A patch of helical surface rich in carboxylates is an awkward thing to bind: its charged groups are comfortable in water, and a partner that buries them has to supply replacement hydrogen bonds. That is the problem at this site on eukaryotic translation initiation factor 3 subunit M (eif3m) from Schizosaccharomyces pombe, where aspartates and glutamates mix with histidines and small nonpolar side chains.

The target sequence is: DDEQSFAFLLEAVKMDNSTADEAVRELVQRAVNSPKYFFFDDIVTLPPVQQLEQSTLQLLGILSGGMTDDYVSWVAENHAHCQHQKFDEDAIARKMKLLTIASLATQAPNNTLSYGDVAKSLKIDENEVELWIIDVIRAGLVEGRMSQLTKTLSIHRSSY

The starting antibody Fv is: VH: EVTLKESGPALVKPTQTLTLTCTFSGFSLSTRGVGVGWIRQPPGKALEWLANIYWNDKKYYNPSLKNRLTISKDTSKNQVVLTMTNMDPVDTATYYCARIYYGSYFDYWGQGTMVTVSS VL: DIQMTQSPSSLSASVGDRVTITCLASQSISSYLAWYQQKPGKAPKLLIYAASSLQSGVPSRFSGSGSGTDYTLTISSLQPEDFATYYCQQSYSTPRTFGGGTKVEIK

Modelled complex:
Amino acid sequence: DDEQSFAFLLEAVKMDNSTADEAVRELVQRAVNSPKYFFFDDIVTLPPVQQLEQSTLQLLGILSGGMTDDYVSWVAENHAHCQHQKFDEDAIARKMKLLTIASLATQAPNNTLSYGDVAKSLKIDENEVELWIIDVIRAGLVEGRMSQLTKTLSIHRSSY
Amino acid sequence: EVTLKESGPALVKPTQTLTLTCTFSGFSLSTRGVGVGWIRQPPGKALEWLANIYWNDKKYYNPSLKNRLTISKDTSKNQVVLTMTNMDPVDTATYYCARIYYGSYFDYWGQGTMVTVSS
Amino acid sequence: DIQMTQSPSSLSASVGDRVTITCLASQSISSYLAWYQQKPGKAPKLLIYAASSLQSGVPSRFSGSGSGTDYTLTISSLQPEDFATYYCQQSYSTPRTFGGGTKVEIK
Repeated sequence: DDEQSFAFLLEAVKMDNSTADEAVRELVQRAVNSPKYFFFDDIVTLPPVQQLEQSTLQLLGILSGGMTDDYVSWVAENHAHCQHQKFDEDAIARKMKLLTIASLATQAPNNTLSYGDVAKSLKIDENEVELWIIDVIRAGLVEGRMSQLTKTLSIHRSSY
Repeated sequence: EVTLKESGPALVKPTQTLTLTCTFSGFSLSTRGVGVGWIRQPPGKALEWLANIYWNDKKYYNPSLKNRLTISKDTSKNQVVLTMTNMDPVDTATYYCARIYYGSYFDYWGQGTMVTVSS
Repeated sequence: DIQMTQSPSSLSASVGDRVTITCLASQSISSYLAWYQQKPGKAPKLLIYAASSLQSGVPSRFSGSGSGTDYTLTISSLQPEDFATYYCQQSYSTPRTFGGGTKVEIK
């Protein structure tokens, strides 16, 4: 139901450039907070979205092409904005870690992504990396096989 | 060992532009998530935040001074530069640069440089 | 701008005393608060971040607490090296603002 209502809201904003400001803001809030929505190019390019506050546009830009560290630096300057807009800082932080792994996977030479590179990019202990990789695979952003012996992810496909 | 050091003129005349350089070692602005900020303290008064710059060249300014401040970095020289235009005697203060590591908390500070604005 | 009001502005204490300094924000800052120590002629030093997290290398006699608008720095047993001025700073909203300071002096 929530996924269907979000999909309808997204399509409504796509179809009508004069969509009411409240609807546009609801779309953005639901997208950034959703544990299931990852493809922000579809949102950031919408004309009514481009009229939103610069801080909101910066966040959408980070979600469409940035890394975890971009978000960490941005949120350090935007806690009040997140509270006002009802953006869930922790949910977005989690989403950024998944998107960062997906970006690393797309760029990985020889379709091989080391656990060390993931740990470094996410600023986490290497022993946490497999849990995050499982989550990124479950999110449908990456397909591949983990090897604890080589401490690598062999990438078969990346949707991101 | 992280260190920062401010340099610039000790005396500036009213209306002149102040340029301060922060030179640091023990870290690099090529490191993701790292930034440098500037804070000043008038004699006997509270600290006042001026500006931050981050590794990705994002810049943030105190709105009350935004039209007077410019912050920039030279990553290869481990330097951050603050320029403040139209100096006034009320701008007399010690100016500090400080490292930002993950957030707006300033974990390492330079020793400060005193700038006096006087005719 | 979020105004940060520290109290007291100064206090006199003896070595071994428990010292409490308060910081009141003009609106809720959701624990985005730091405490700094500054000795005469020296730069501030970070003690506490995120309201209650102790910075590395800072003695455990320092602690921070509070939420919303009301925050407290506590020194459980004052030492000779703790005589200084203490500042709070919010990082919830731009501009970052500091309290007016609390000078801790020897009795």

Numbering runs sequentially along each chain, and binder residues are marked VH or VL. All structures and outcomes here are computed, and none has been checked by experiment. Each variant is compared with the reference, the best design so far. Initially that is the starting Fv, which has no reliable placement on the target.

The first variant pairs VH Lys58→Asp in CDR-H2 with VL Ser91→His in CDR-L3, and its predicted affinity is probably lower. Neither design docks convincingly, so there are no contacts to explain the difference. Both swaps are dropped.

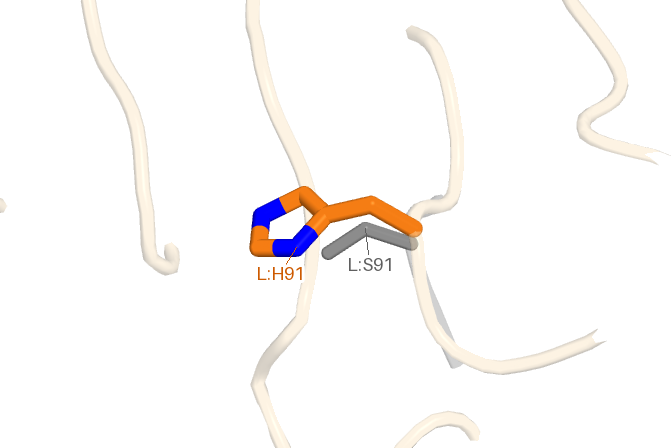
VL Ser91→His, with the old side chain gray and the new one orange; target residues, where close-ups include them, are blue. These views use one predicted model apiece and draw its polar contacts as dashes; only those that persist from model to model count as bonds in the text.

VL Ala50→Arg, in CDR-L2, scores far above the reference and replaces it. The Fv now adopts a defined pose, yet the arginine makes no consistent contact with the target. A positive charge may help at a distance from an acidic surface, though that is only an inference.

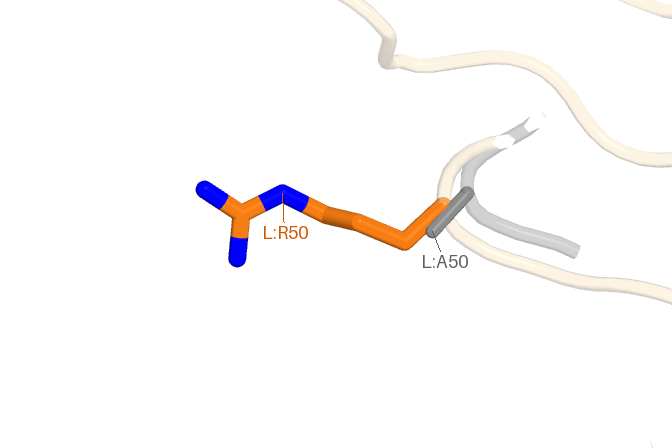
The VL Ala50→Arg swap in CDR-L2.

Combining VH Lys58→Asp, VH Ser104→Thr and VL Arg50→Ala gives much lower predicted affinity. The pose becomes uncertain. Of the three old residues, only VH Ser104 in CDR-H3 contacts the target, resting against Ala76. Threonine's extra methyl could crowd that spot, but losing the arginine could account for the result by itself.

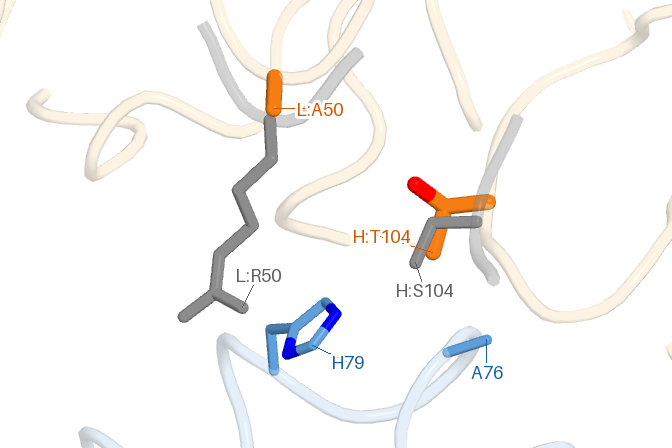
VH Ser104→Thr and VL Arg50→Ala, with target Ala76 and His79.

With VH Asn56→Ser, VH Lys58→Ser and VL Arg50→Ala, the Fv is predicted to bind far worse. In the reference, VH Asn56 of CDR-H2 grazes target Asp70 and Ser73, while the other two have no stable partner. The variant cannot be placed reliably, and the effect of the serines cannot be separated from that of the alanine.

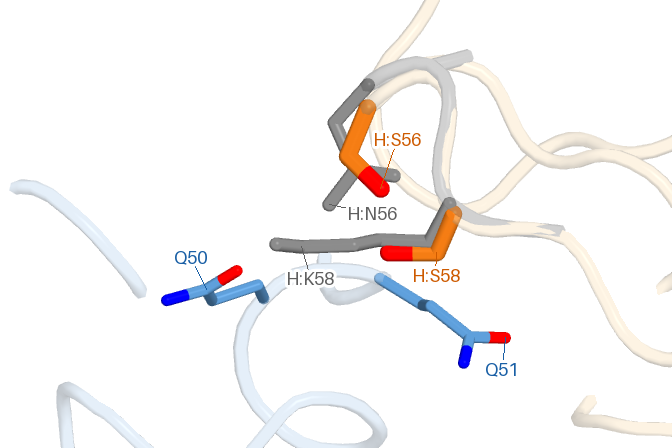
VH Asn56→Ser and VH Lys58→Ser near target Gln50 and Gln51, with the old binder superposed on the new pose.

VH Lys58→Asp on its own is predicted to bind better, and joins VL Arg50 in the reference. Neither lysine nor aspartate holds a target contact here, so the contacts do not explain the gain. It does show that simply making the Fv more positive is not the rule, and that a useful swap can hide in a losing combination.

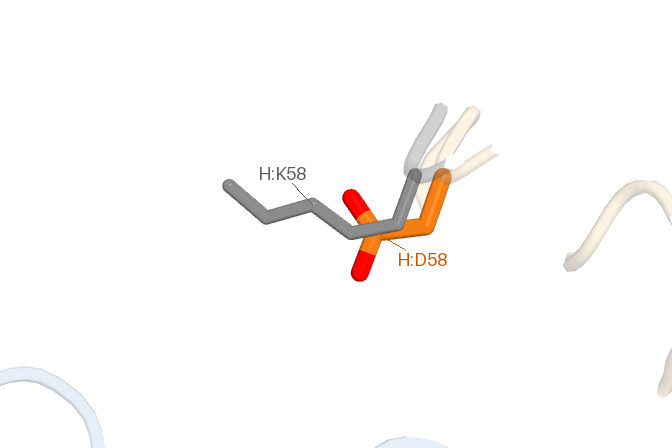
The VH Lys58→Asp swap in CDR-H2.

VH Asp58→Asn together with VL Arg50→Ala scores far below this reference. The defined pose disappears, although neither old residue engages the target directly. Asparagine keeps aspartate's shape without its charge, but the accompanying swap prevents any conclusion about that charge.

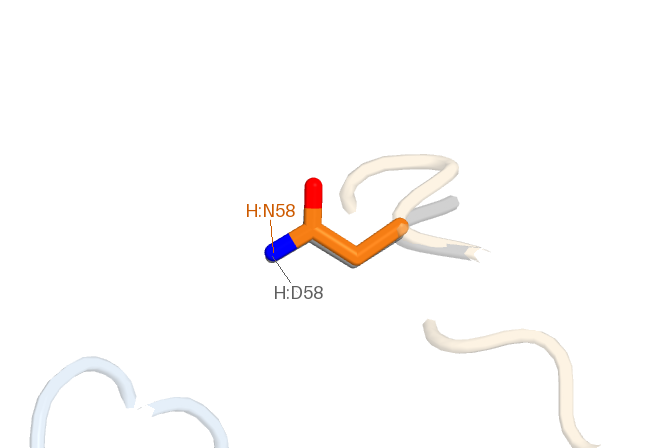
The VH Asp58→Asn swap in CDR-H2.

For VH Asn52→His with VL Arg50→Ala, predicted affinity is much lower. VH Asn52, in CDR-H2, hydrogen-bonds to target Glu77 in the reference, whereas the variant has no trustworthy pose. A bulkier imidazole may not reproduce the amide's geometry, though again the alanine could be responsible.

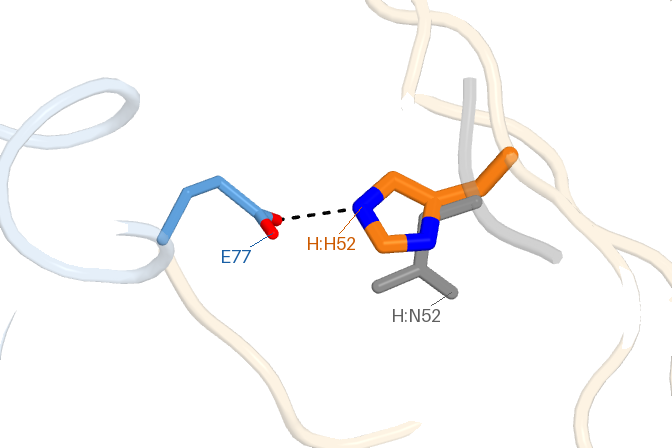
VH Asn52→His beside target Glu77.

VL Arg50→Lys scores slightly above the reference and is carried forward. Like arginine, lysine finds no lasting partner on the target. That both serve suggests that a long, positive side chain matters more than the guanidinium group itself; the small edge for lysine is unexplained.

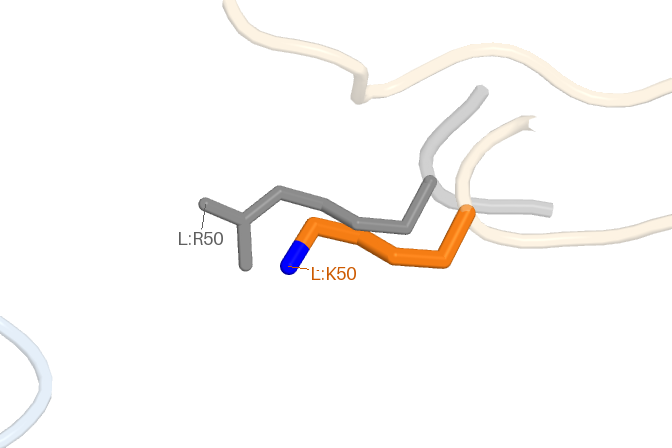
The VL Arg50→Lys swap in CDR-L2.

The variant carrying VH Tyr101→Asp and VL Lys50→Ala probably has lower predicted affinity. VH Tyr101 in CDR-H3 brushes target Lys123, and although aspartate could in principle pair with that lysine, it makes no steady contact. A pose survives here, so alanine at VL 50 does not invariably abolish docking.

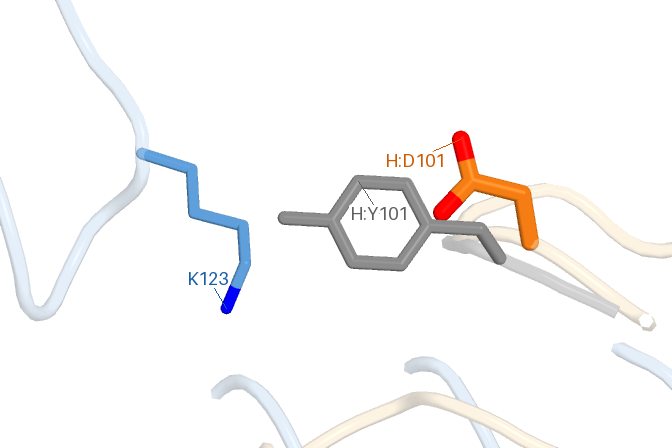
VH Tyr101→Asp with target Lys123.

VL Lys50→Ala plus VL Ser93→Arg is predicted to bind much worse. VL Ser93 in CDR-L3 lightly touches target Ala80 before the swaps, and afterwards the placement is uncertain. In this pairing, a positive charge in CDR-L3 does not make up for the one removed from CDR-L2.

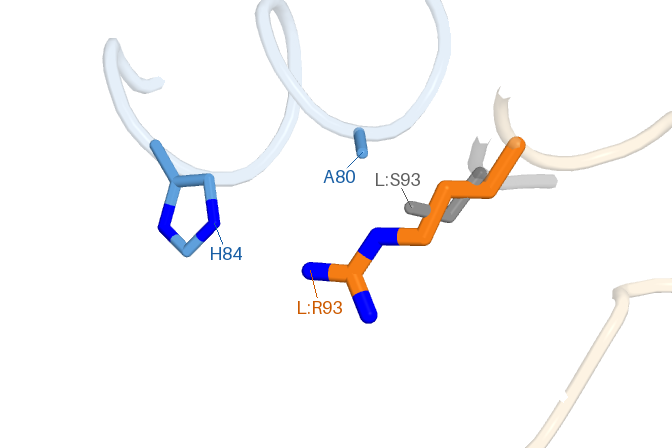
VL Ser93→Arg with target Ala80 and His84.

Putting VH Thr31→Tyr, in CDR-H1, alongside VL Lys50→Ala yields a variant that scores far below the reference. Neither old residue has a persistent target contact, and the new Fv lacks a dependable pose, so little can be said about the tyrosine itself.

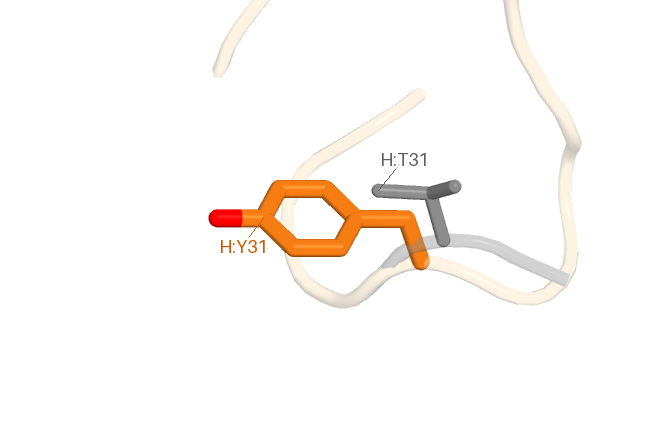
VH Thr31→Tyr, with the old binder superposed on the new pose.

VL Ser30→Tyr, in CDR-L1, leaves predicted affinity essentially unchanged. The ring packs against target Gln83, which serine only skims. Elsewhere, VH Arg32 gains a backbone hydrogen bond with target Lys123, and VH Trp55 trades its hydrogen bond to target Ser73 for packing. These shifts may offset one another, and the reference keeps its serine.

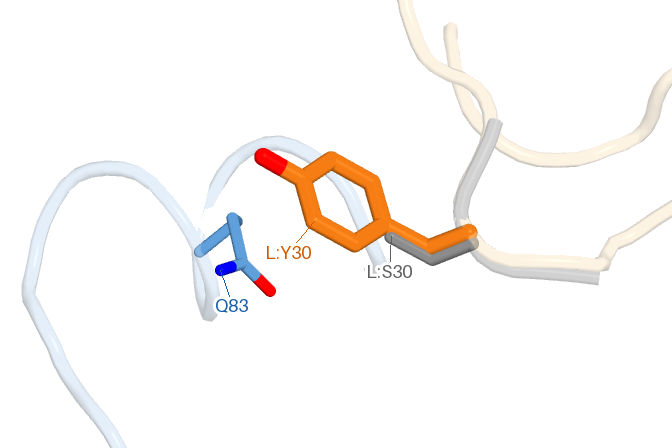
VL Ser30→Tyr beside target Gln83.

With VH Gly103→Ser in CDR-H3, predicted affinity is higher, and the swap enters the reference. Both residues make only glancing contact with target Val72 and Ala76, so no new interaction accounts for it. Serine allows fewer backbone conformations than glycine and may steady the loop between VH Tyr102 and VH Ser104.

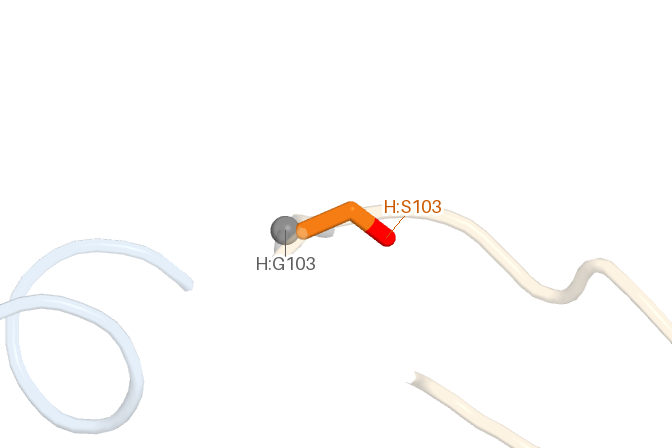
The VH Gly103→Ser swap in CDR-H3.

VH Tyr54→Asn, in CDR-H2, is predicted to bind far worse. The tyrosine lies against target Ser73 and Glu77 and hydrogen-bonds to the latter; with asparagine, no reliable pose remains. This loss belongs to a single swap. Asparagine can donate a hydrogen bond too, but presumably lacks the reach and the broad face to do both jobs.

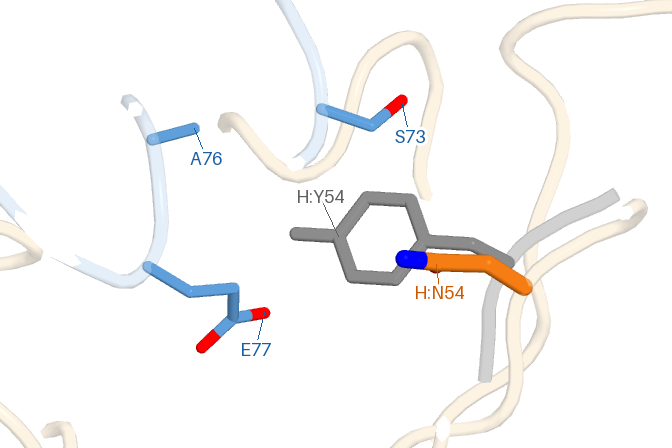
VH Tyr54→Asn with target Ser73, Ala76 and Glu77.

Together, VH Tyr102→Phe, VH Ser103→Gly and VL Lys50→Ala score far below the reference. VH Tyr102 hydrogen-bonds to target Asp69 and nestles against Asp69, Val72 and Lys123. Phenylalanine has no hydroxyl for that bond, but the other swaps undo earlier gains, so the loss of a defined pose cannot be pinned on it.

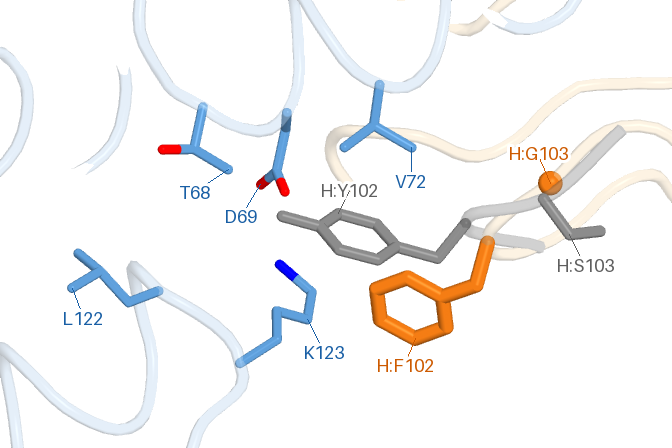
VH Tyr102→Phe and VH Ser103→Gly, with target Thr68, Asp69, Val72, Leu122 and Lys123.

VH Arg99→His in CDR-H3, made with VH Ser103→Gly and VL Lys50→Ala, sharply lowers predicted affinity. Docking again becomes uncertain. VH Arg99 has no regular target contact; it might support the base of the loop, but the two reversions may be explanation enough.

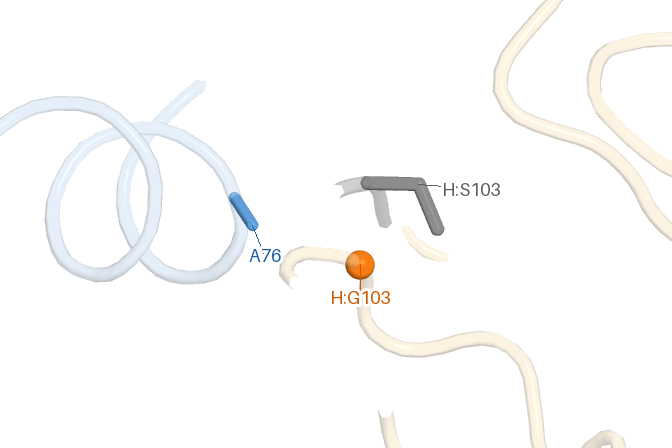
VH Ser103→Gly near target Ala76.

The combination of VH Ser103→Gly, VL Lys50→Ala and VL Ser91→Tyr is predicted to bind much worse. VL Ser91 just reaches target Ala76 and His79 in the reference, and the variant has no credible placement. Tyrosine may be too large there, although the same reversions cloud that reading.

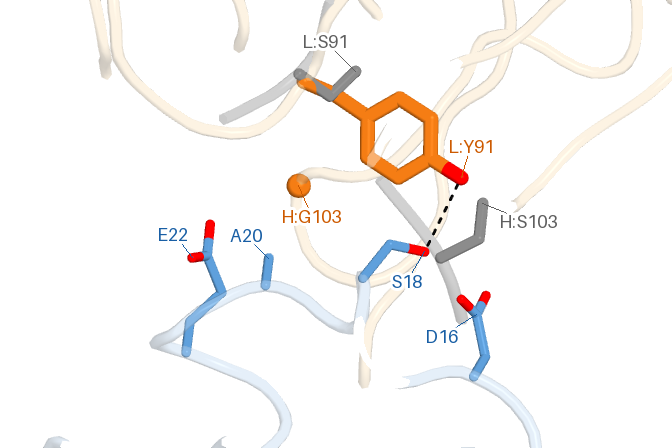
VL Ser91→Tyr and VH Ser103→Gly with target Asp16, Ser18, Ala20 and Glu22, the old binder superposed on the new pose.

The best design overall carries VH Lys58→Asp, VH Gly103→Ser and VL Ala50→Lys. It scores far above the starting Fv and has a confidently modelled interface.

Its sequence is: VH: EVTLKESGPALVKPTQTLTLTCTFSGFSLSTRGVGVGWIRQPPGKALEWLANIYWNDDKYYNPSLKNRLTISKDTSKNQVVLTMTNMDPVDTATYYCARIYYSSYFDYWGQGTMVTVSS VL: DIQMTQSPSSLSASVGDRVTITCLASQSISSYLAWYQQKPGKAPKLLIYKASSLQSGVPSRFSGSGSGTDYTLTISSLQPEDFATYYCQQSYSTPRTFGGGTKVEIK

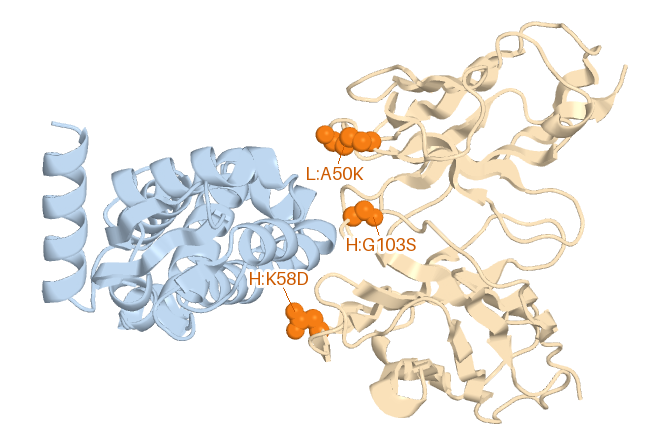
The final complex, with the target pale blue, the binder pale orange and side chains that differ from the start as orange spheres.

The predictions favor a binder that meets this target's carboxylates with hydrogen-bond donors and covers the adjoining helical surface with aromatic rings. Target Glu77 takes hydrogen bonds from VH Asn52 and VH Tyr54, packing from VH Tyr60 and a salt bridge from VL Arg96. Target Asp69 and Asp70 pair with VH Arg32 and lie against VH Trp55, while VH Tyr102 donates a bond to Asp69. Further along, the small VH Ser104 fits against target Ala76 and bonds to His79, VL Tyr32 bonds to target His79 and Glu89, and VL Tyr92 covers target His79, Ala80 and Gln83. Among these binder residues, only the tyrosine at VH 54 is supported by an isolated swap; the case for the others rests mainly on modelled contacts.

Around that core, the predictions favor lysine or arginine at VL 50, aspartate over lysine at VH 58, and serine over glycine at VH 103, even though these positions touch the target little or not at all. Extra aromatic packing at VL 30 brings no clear benefit. They disfavor shortening VH Tyr54 to asparagine, and returning VL 50 to alanine, for which none of the accompanying swaps compensates.